# Side-chain swaps in a minibinder for a Streptomyces alpha/beta hydrolase

Target, an alpha/beta hydrolase from Streptomyces: MVVAHSLGTVVAYEALCAERRHRDLTLVTLGSPLGIRNLVLDRLDPAPLSGRARWPGAVRAWTNVADGSDVVALVPELAPAFGEAVRDVRVHNGTHAHDARPYLTAAETGRAIAEALGMPGA

Starting binder: DDFLLIVIERDDNGFLVSVITDDGAKDVYLRADSDQEYRVSDDVYVSIDDGVITIRLGDDEVISIPA

Modelled complex:
Amino acid sequence: MVVAHSLGTVVAYEALCAERRHRDLTLVTLGSPLGIRNLVLDRLDPAPLSGRARWPGAVRAWTNVADGSDVVALVPELAPAFGEAVRDVRVHNGTHAHDARPYLTAAETGRAIAEALGMPGA
Amino acid sequence: DDFLLIVIERDDNGFLVSVITDDGAKDVYLRADSDQEYRVSDDVYVSIDDGVITIRLGDDEVISIPA
């Protein structure tokens, strides 16, 4: 599985799109700018077609975690651009809404990671 | 801009954990049936105890995964 934060989510997306040896990876994105049109989304490699970005072929499951007050996650829901299989999850990180630490300590993030590793927190 | 990437891969005997930051990358292997702790950078620790994988930033546990 891959857990990425902030601009690391752009690196992870493009790397996972280029990855040809893996098909069962799980992606967890935290505070991602991927949905920001013109600045990020439209500049991705591979580029989106008519506002619809390519699903990364190496990824089986994608959970996106965003705080609505996070200025980097200006478009907090990625499913509209990247596909309905993206699970968009909202959190409340407090005063440091973009920092990695609140994202990583959120119960929602921990649940997504446990599910990704085949360890359902049932 | 912060850069954090964590990769966790499970195999038959344990977990390969890769932590990639602005300062570089470090890989550690955690055996599922062990109690281990590694310092992967100044503030980042990766451990396994009683089947639970923990990644810690400073004094805070930021990821806890039942193995």
């Amino acid at each position: 599985m891959v857990v990425a934060h902030s601009l690391g989510t752009v690196v992870a997306y493009e790397a996972l799109c280029a990855e040809r040896r893996h098909r069962d990876l799980t992606l967890v994105t935290l505070g991602s700018p991927l949905g920001i049109r013109n600045l990020v989304l439209d500049r991705l490699d591979p580029a989106p077609l008519s506002g619809r970005a390519r699903w990364p072929g190496a990824v089986r499951a994608w959970t996106n975690v965003a705080d609505g007050s996070d200025v980097v996650a200006l478009v907090p829901e990625l499913a509209p651009a990247f596909g309905e299989a993206v699970r968009d999850v909202r959190v409340h990180n407090g005063t440091h809404a973009h920092d990695a630490r609140p994202y990583l300590t959120a119960a929602e993030t921990g649940r997504a990671i446990a599910e990704a590793l085949g360890m359902p927190g049932a | 801009d912060d850069f954090l990437l964590i990769v966790i891969e499970r195999d038959d005997n344990g977990f390969l954990v890769s932590v990639i930051t602005d300062d570089g990358a470090k890989d550690v292997y955690l055996r599922a049936d062990s109690d281990q702790e590694y310092r992967v950078s100044d503030d980042v620790y990766v451990s396994i105890d009683d089947g639970v994988i923990t990644i810690r930033l400073g004094d805070d546990e930021v990821i806890s995964i039942p193995a």

All structures and binding effects here are computed estimates that only experiments could confirm.

## The first strand and its neighbors

With I6V and D60L in place, the first mutant was predicted to bind worse than the starting design. Binder I6 had shared a backbone hydrogen bond with target V3, and binder D60 had formed a salt bridge with target R101. The mutant had no reliable docked position, so its contacts could not be read and neither swap could be singled out.

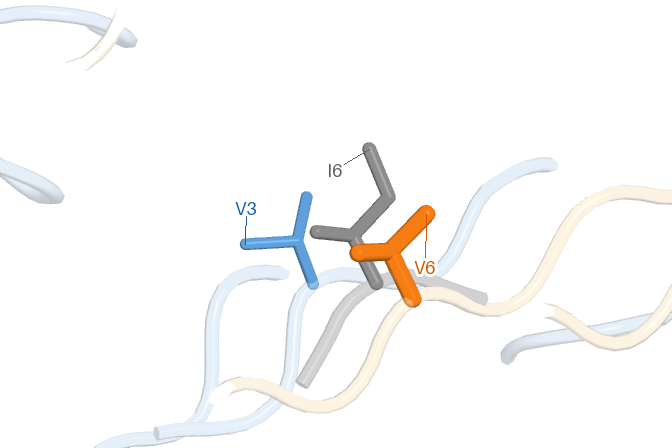
I6V near target V3, with the old side chain in gray, the new one in orange and target residues in blue. Here and below, any dashes link polar atoms that lie close in one sampled model; the text follows the consensus of the predictions, so the two can differ.

For I8Q with E61D, the prediction was little change from the current lead, still the starting design. Binder I8 had rested against target M1 and hydrogen-bonded to its backbone, while binder E61 had only grazed target T105. Neither replacement kept a consistent contact, and the contacts did not explain why that cost so little.

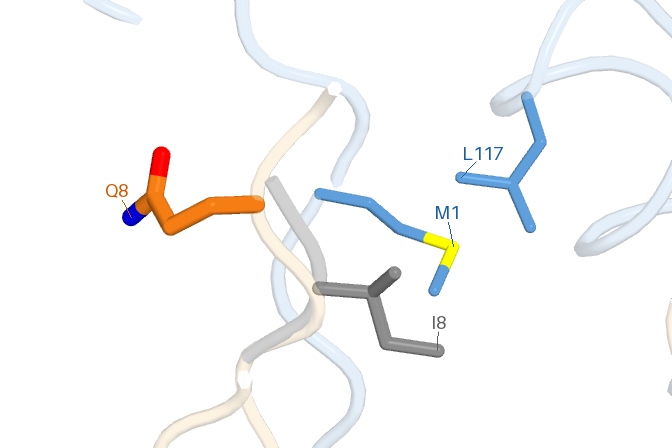
I8Q with target M1 and L117.

After V7R and I8L, the binder was predicted to bind far more tightly. Binder R7 lay against target V2, as valine had, and added a salt bridge to target E19. Arginine can do both because its charge sits at the end of a long hydrocarbon stem. Binder L8 kept the backbone bond to target M1 but no longer packed against it.

Elsewhere, binder L5 gained target V11 and A12, binder E9 hydrogen-bonded to target H22, and binder V62 lost target T105. The first strand may have seated better as a whole, although the credit could not be divided between the swaps. Both were carried forward as the current lead.

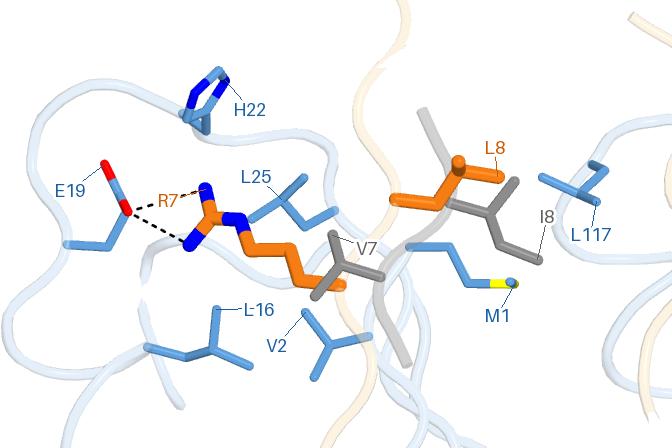
V7R and I8L with target M1, V2, E19, H22 and L117.

Once F15M was in the sequence, predicted affinity was far higher again. Binder F15, on the second strand, had made no lasting target contact, whereas M15 reached L117 on a target helix. Binder L8 now packed there too, and binder R10 hydrogen-bonded to the L117 backbone. Binder V62 gained target R101, while the bond from binder E9 to target H22 disappeared. Flexible methionine may have let these neighbors settle around L117 in a way that a rigid ring had not. F15M joined the current lead.

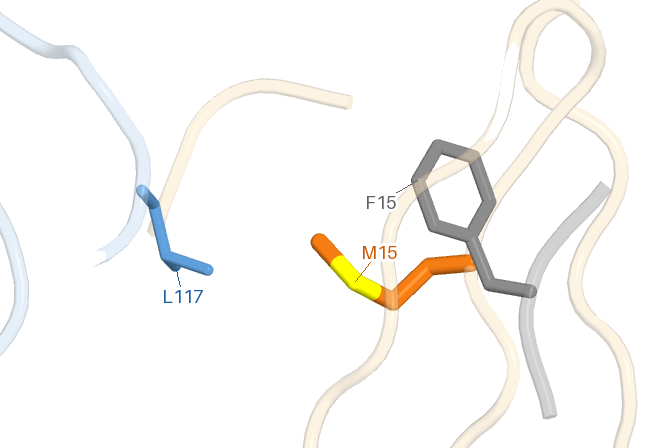
F15M beside target L117.

## The seventh strand and the target helices

The D60L swap alone was roughly neutral for predicted binding and was not kept. Leucine still packed against target R101 but could not form the aspartate's salt bridge. That ion pair seemed dispensable, perhaps because water competes for charged groups at a protein surface. This cast suspicion on I6V in the first mutant, though the background had since changed.

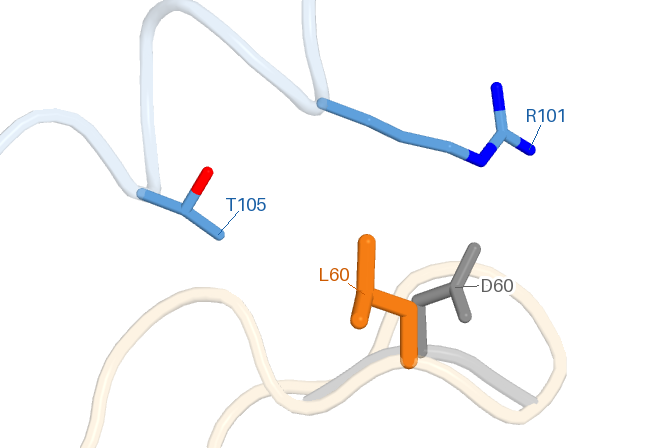
D60L with target R101 and T105.

The model suggested that I63G left affinity far lower than before. Binder I63 had packed against target L104 and I113, both hydrophobic helix residues, and the mutant could not be placed on the target with confidence. Glycine removes the side chain and makes a strand more flexible, so lost packing, a loosened strand or both could have been responsible.

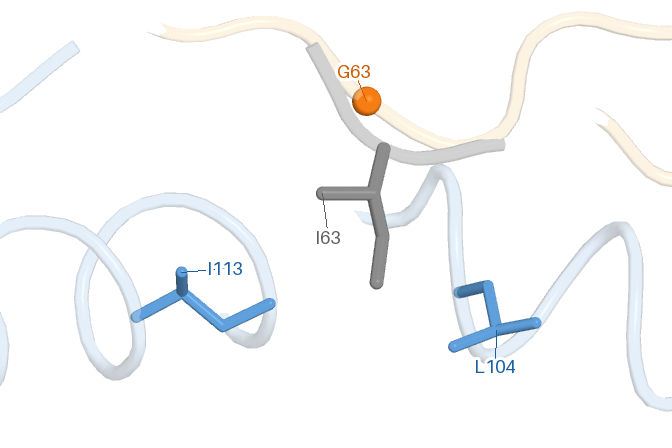
I63G, laid onto the earlier design's pose, with target L104 and I113.

## Along the paired strands

With L5M and L8Y in place, the binder was expected to bind far worse. Binder L5 had touched V2 and A4 on the target's strand and V11 and A12 on the adjoining helix, and methionine kept all but V11. Binder Y8 held on to target M1 but lost target L117.

Binder R10 also lost its hydrogen bond to the L117 backbone and binder V62 left target R101, although binder E9 regained target H22. Much of what had arrived with F15M was thus undone. Tyrosine may have fitted poorly near L117, but it was not tested alone. Neither swap was kept.

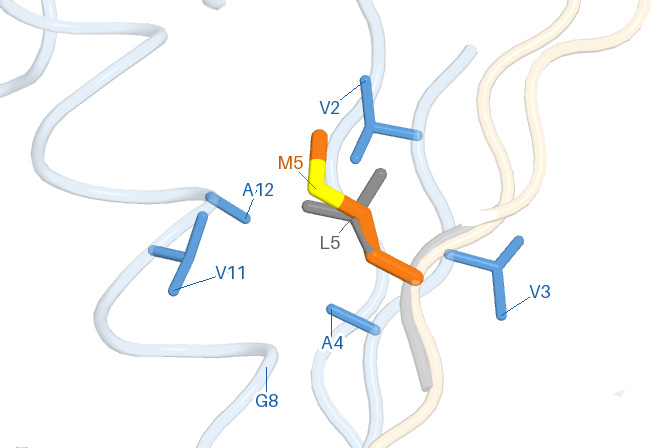
L5M with target V2, A4, V11 and A12.

For F3Y with R10N, the prediction was a regression from the current lead. The binder's ring at position 3 stayed on target L7 but traded target G8 for V11. Binder N10 preserved the hydrogen bond to the target L117 backbone and added packing there, while binder R7 lost its salt bridge to target E19. Keeping the L117 bond was evidently no guarantee, and the contacts did not show which swap was costly.

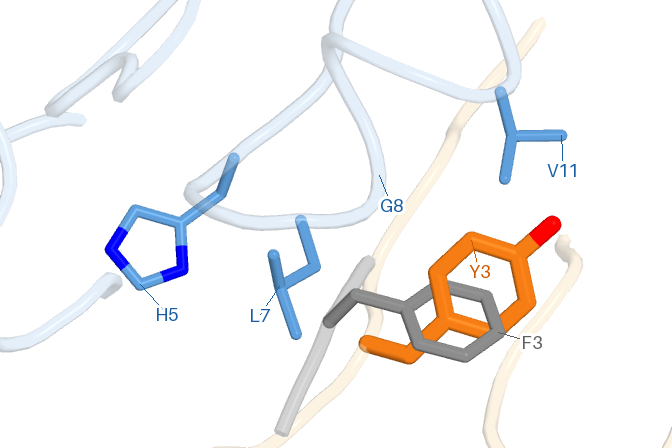
F3Y with target H5, L7, G8 and V11.

After R7I, the binder was predicted to bind more loosely. Isoleucine still touched target V2 but had no charge to offer target E19. Binder L5 also lost its packing on target V2, V11 and A12. A nonpolar side chain that branches close to the backbone may have suited this partly polar site poorly and shifted the strand. R7 stayed.

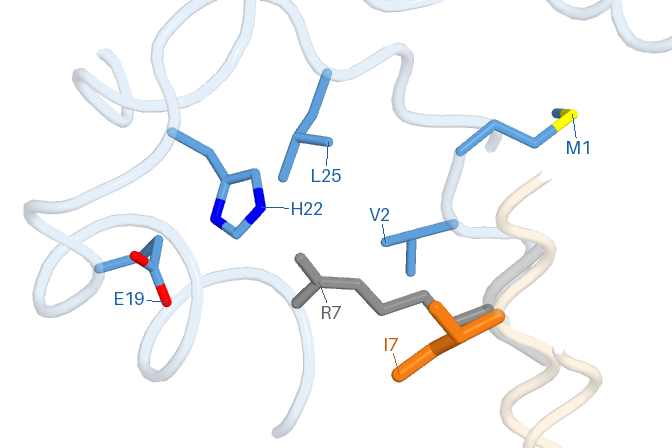
R7I with target V2, E19 and H22.

Once I6L was in the sequence, predicted affinity was lower. The backbone hydrogen bond from binder position 6 to target V3 remained, so the contacts offered no explanation. Isoleucine favors strand geometry more than leucine does, but so does valine, which had appeared in the first mutant, also predicted to be weaker. The exact shape of isoleucine may have mattered, and it was retained.

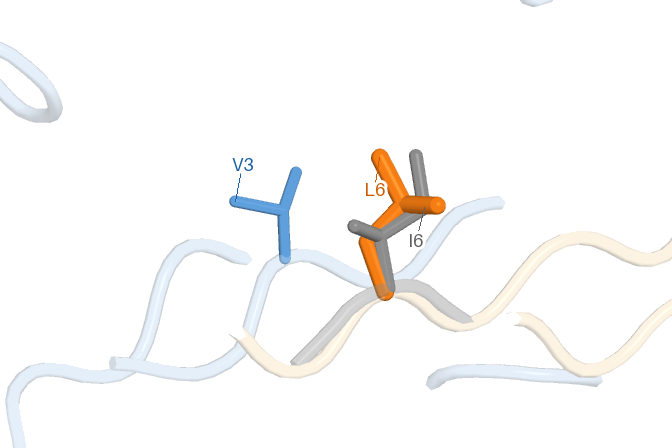
I6L beside target V3.

Together, F3H and L5M were about neutral for predicted binding and were not adopted. Binder H3 kept target L7 but lost G8, binder M5 again lacked target V11, and binder D2 picked up packing on target L7. Methionine at position 5 was tolerable in this pairing, which suggested, without proving it, that L8Y had driven the earlier large drop.

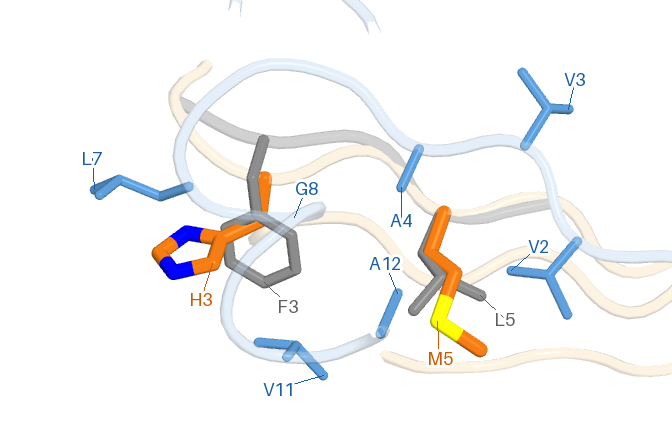
L5M and F3H with target V2, A4, L7, G8, V11 and A12.

The model suggested that R7H left affinity about where it was, so R7 stayed. Histidine touched target V2 without a salt bridge to target E19, and binder D43 lost its own salt bridge to target R101. The missing ion pair was therefore an unlikely sole cause of the R7I result. Unlike isoleucine, histidine is polar, and it left the packing of binder L5 intact.

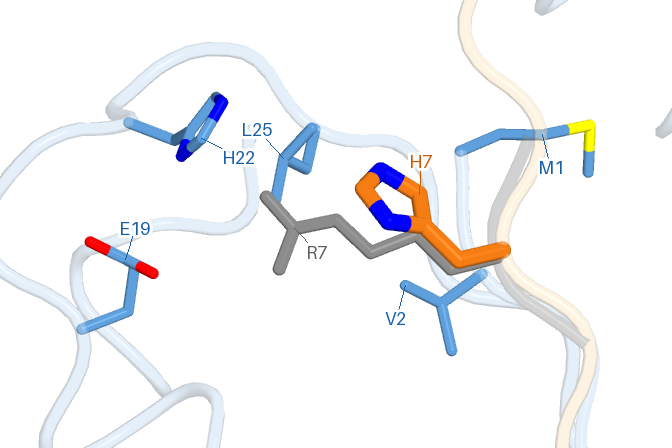
R7H with target V2, E19 and H22.

With D1Q and L8I in place, the binder was expected to bind worse. Binder position 1, in a loop, made no regular target contact with either residue. Binder I8 kept its backbone bond and packing with target M1 but lost target L117. As in the L8Y mutant, binder R10 lost the L117 backbone and binder V62 lost target R101, while here binder L57 gained target A100. The recurring losses pointed toward position 8, although D1Q could not be excluded. Both swaps were dropped.

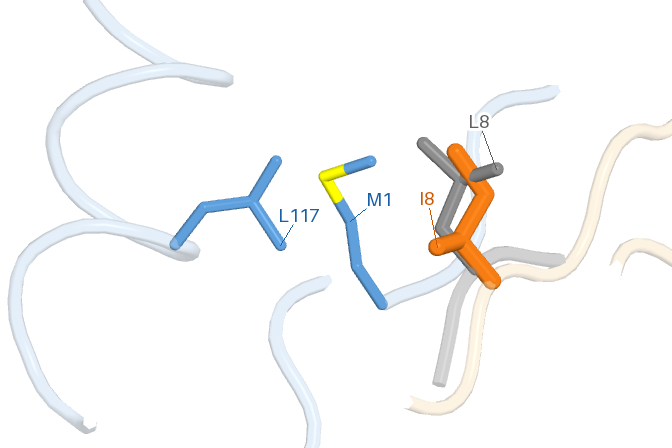
L8I with target M1 and L117.

## The helix face and the strand edge

For D60Y with I65V, the prediction was no real change from the current lead, which was retained. Binder Y60 packed against target R101 without a salt bridge. The shorter V65 of the binder still reached target L117 but no longer M119. The salt bridges from binder R7 to target E19 and from binder D43 to target R101 also vanished, further suggesting that these ion pairs contributed little.

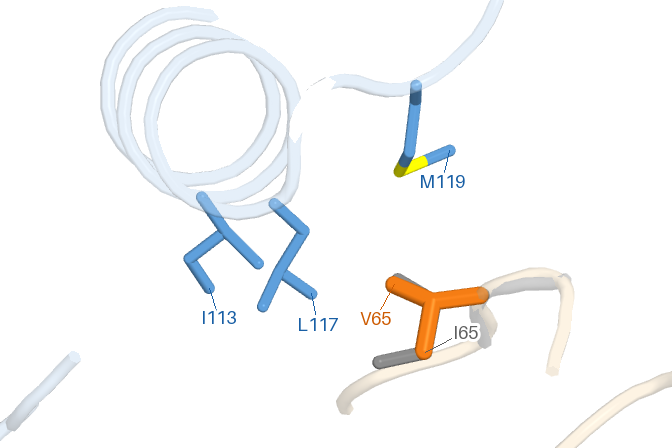
I65V with target I113, L117 and M119.

After R7K and L8F, the binder was predicted to bind much as before, and neither swap was kept. Binder K7 touched target V2 without bridging to E19. Binder F8 kept target M1 but lost L117, and binder V62 lost target R101. In contrast to the L8Y and L8I mutants, binder R10 kept its hydrogen bond to the target L117 backbone. That bond may have mattered more than direct packing from position 8.

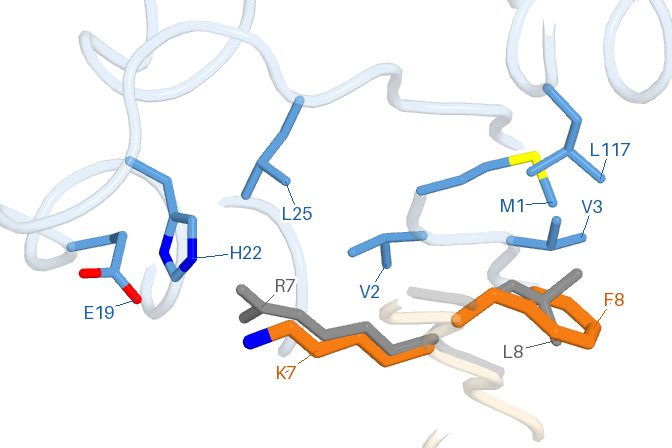
R7K and L8F with target M1, V2, E19, H22 and L117.

Once L57P was in the sequence, predicted affinity was far lower. Binder L57, on the sixth strand, had packed against target R101, and the mutant yielded no trustworthy bound arrangement. Proline lacks a backbone NH and restricts the chain's angles, so it probably disrupted the binder's own sheet.

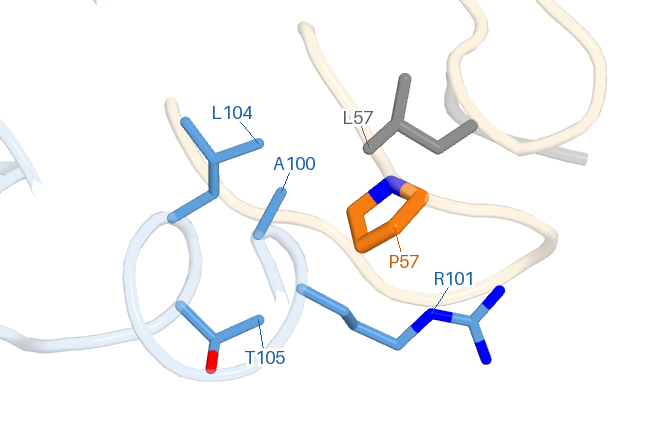
L57P with target A100, R101, L104 and T105.

The combination of L5I and L57I helped predicted binding. Binder I5 gave up V2 and A4 on the target's strand and packed instead on G8, alongside V11 and A12, all on the helix. Binder I57 kept the contact with target R101, while binder D43 lost its salt bridge there. Isoleucine's preference for strands may have steadied either position, and its shape may have suited the helix surface around the small glycine and alanine. Neither swap was isolated, and both entered the current lead.

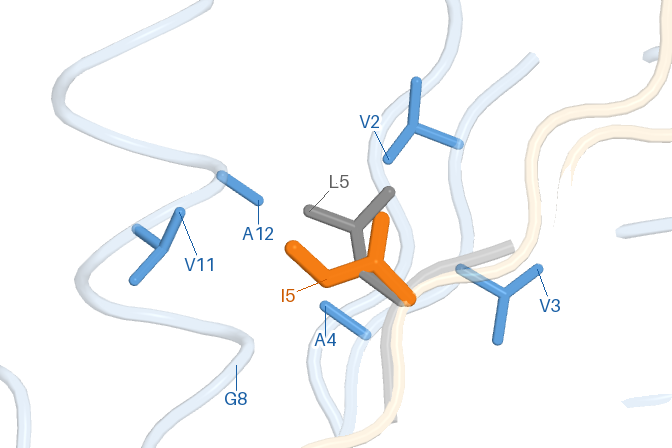
L5I with target V2, A4, G8, V11 and A12.

The model suggested that R10F left affinity far lower than before. Binder F10 packed on target L117, but its ring could not replace arginine's hydrogen bond to that residue's backbone. Binder L8 lost its L117 contact as well. Since asparagine had preserved the bond in a mutant with a smaller decline, this position appeared to call for a hydrogen-bond donor. R10 was retained.

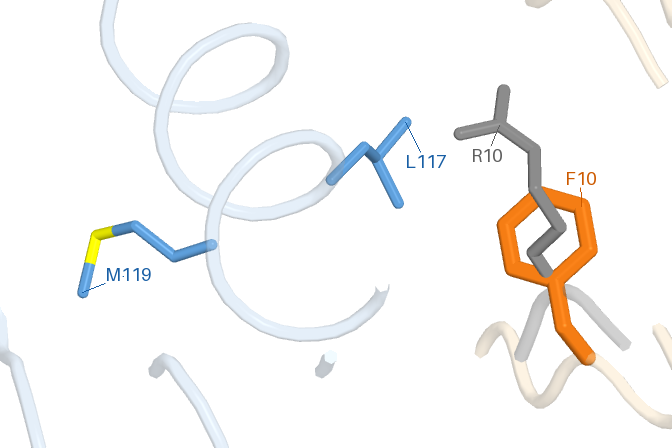
R10F with target L117 and M119.

## The interface as a whole

The best design carried L5I, V7R, I8L, F15M and L57I, and was predicted to bind far better than the start, with a confidently modelled interface.

Final binder: DDFLIIRLERDDNGMLVSVITDDGAKDVYLRADSDQEYRVSDDVYVSIDDGVITIRIGDDEVISIPA

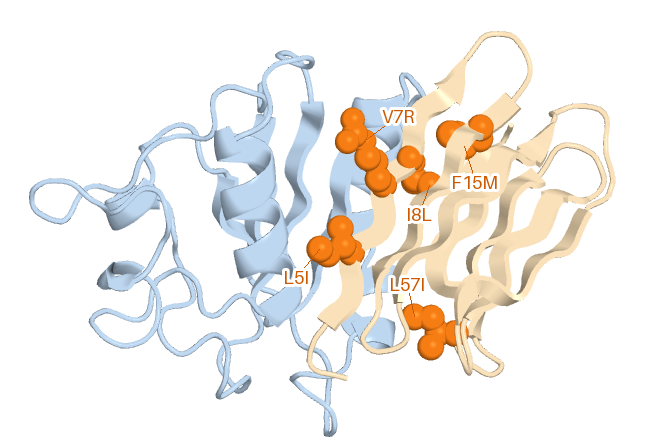
The whole final complex, with the target in pale blue, the binder in pale orange and side chains that differ from the start as orange spheres.

The predictions favored a binder that paired its first strand with the target's, joining the backbones of binder positions 4, 6 and 8 to target H5, V3 and M1. Hydrophobic side chains flanked that pairing, with binder F3 and I5 covering target L7, G8, V11 and A12. Isoleucine fared best at position 6. Position 7 favored a polar or charged residue that could also rest on target V2, and the final arginine hydrogen-bonded to target H22.

Around target L117, the predictions favored leucine at binder position 8, a hydrogen-bond donor such as arginine at 10, and methionine at 15, although M15 was not among the final direct contacts. Aliphatic residues at binder positions 57, 62, 63 and 65 covered target R101, L104, T105, I113, L117 and M119, while position 60 tolerated varied chemistry.

The clearest things to avoid were proline at 57, glycine at 63, phenylalanine at 10, isoleucine at 7 and leucine at 6, with tyrosine and isoleucine at 8 also suspect. Overall, predicted binding appeared to depend more on intact strands, well-fitted hydrophobic packing and the hydrogen bond to the target L117 backbone than on any salt bridge.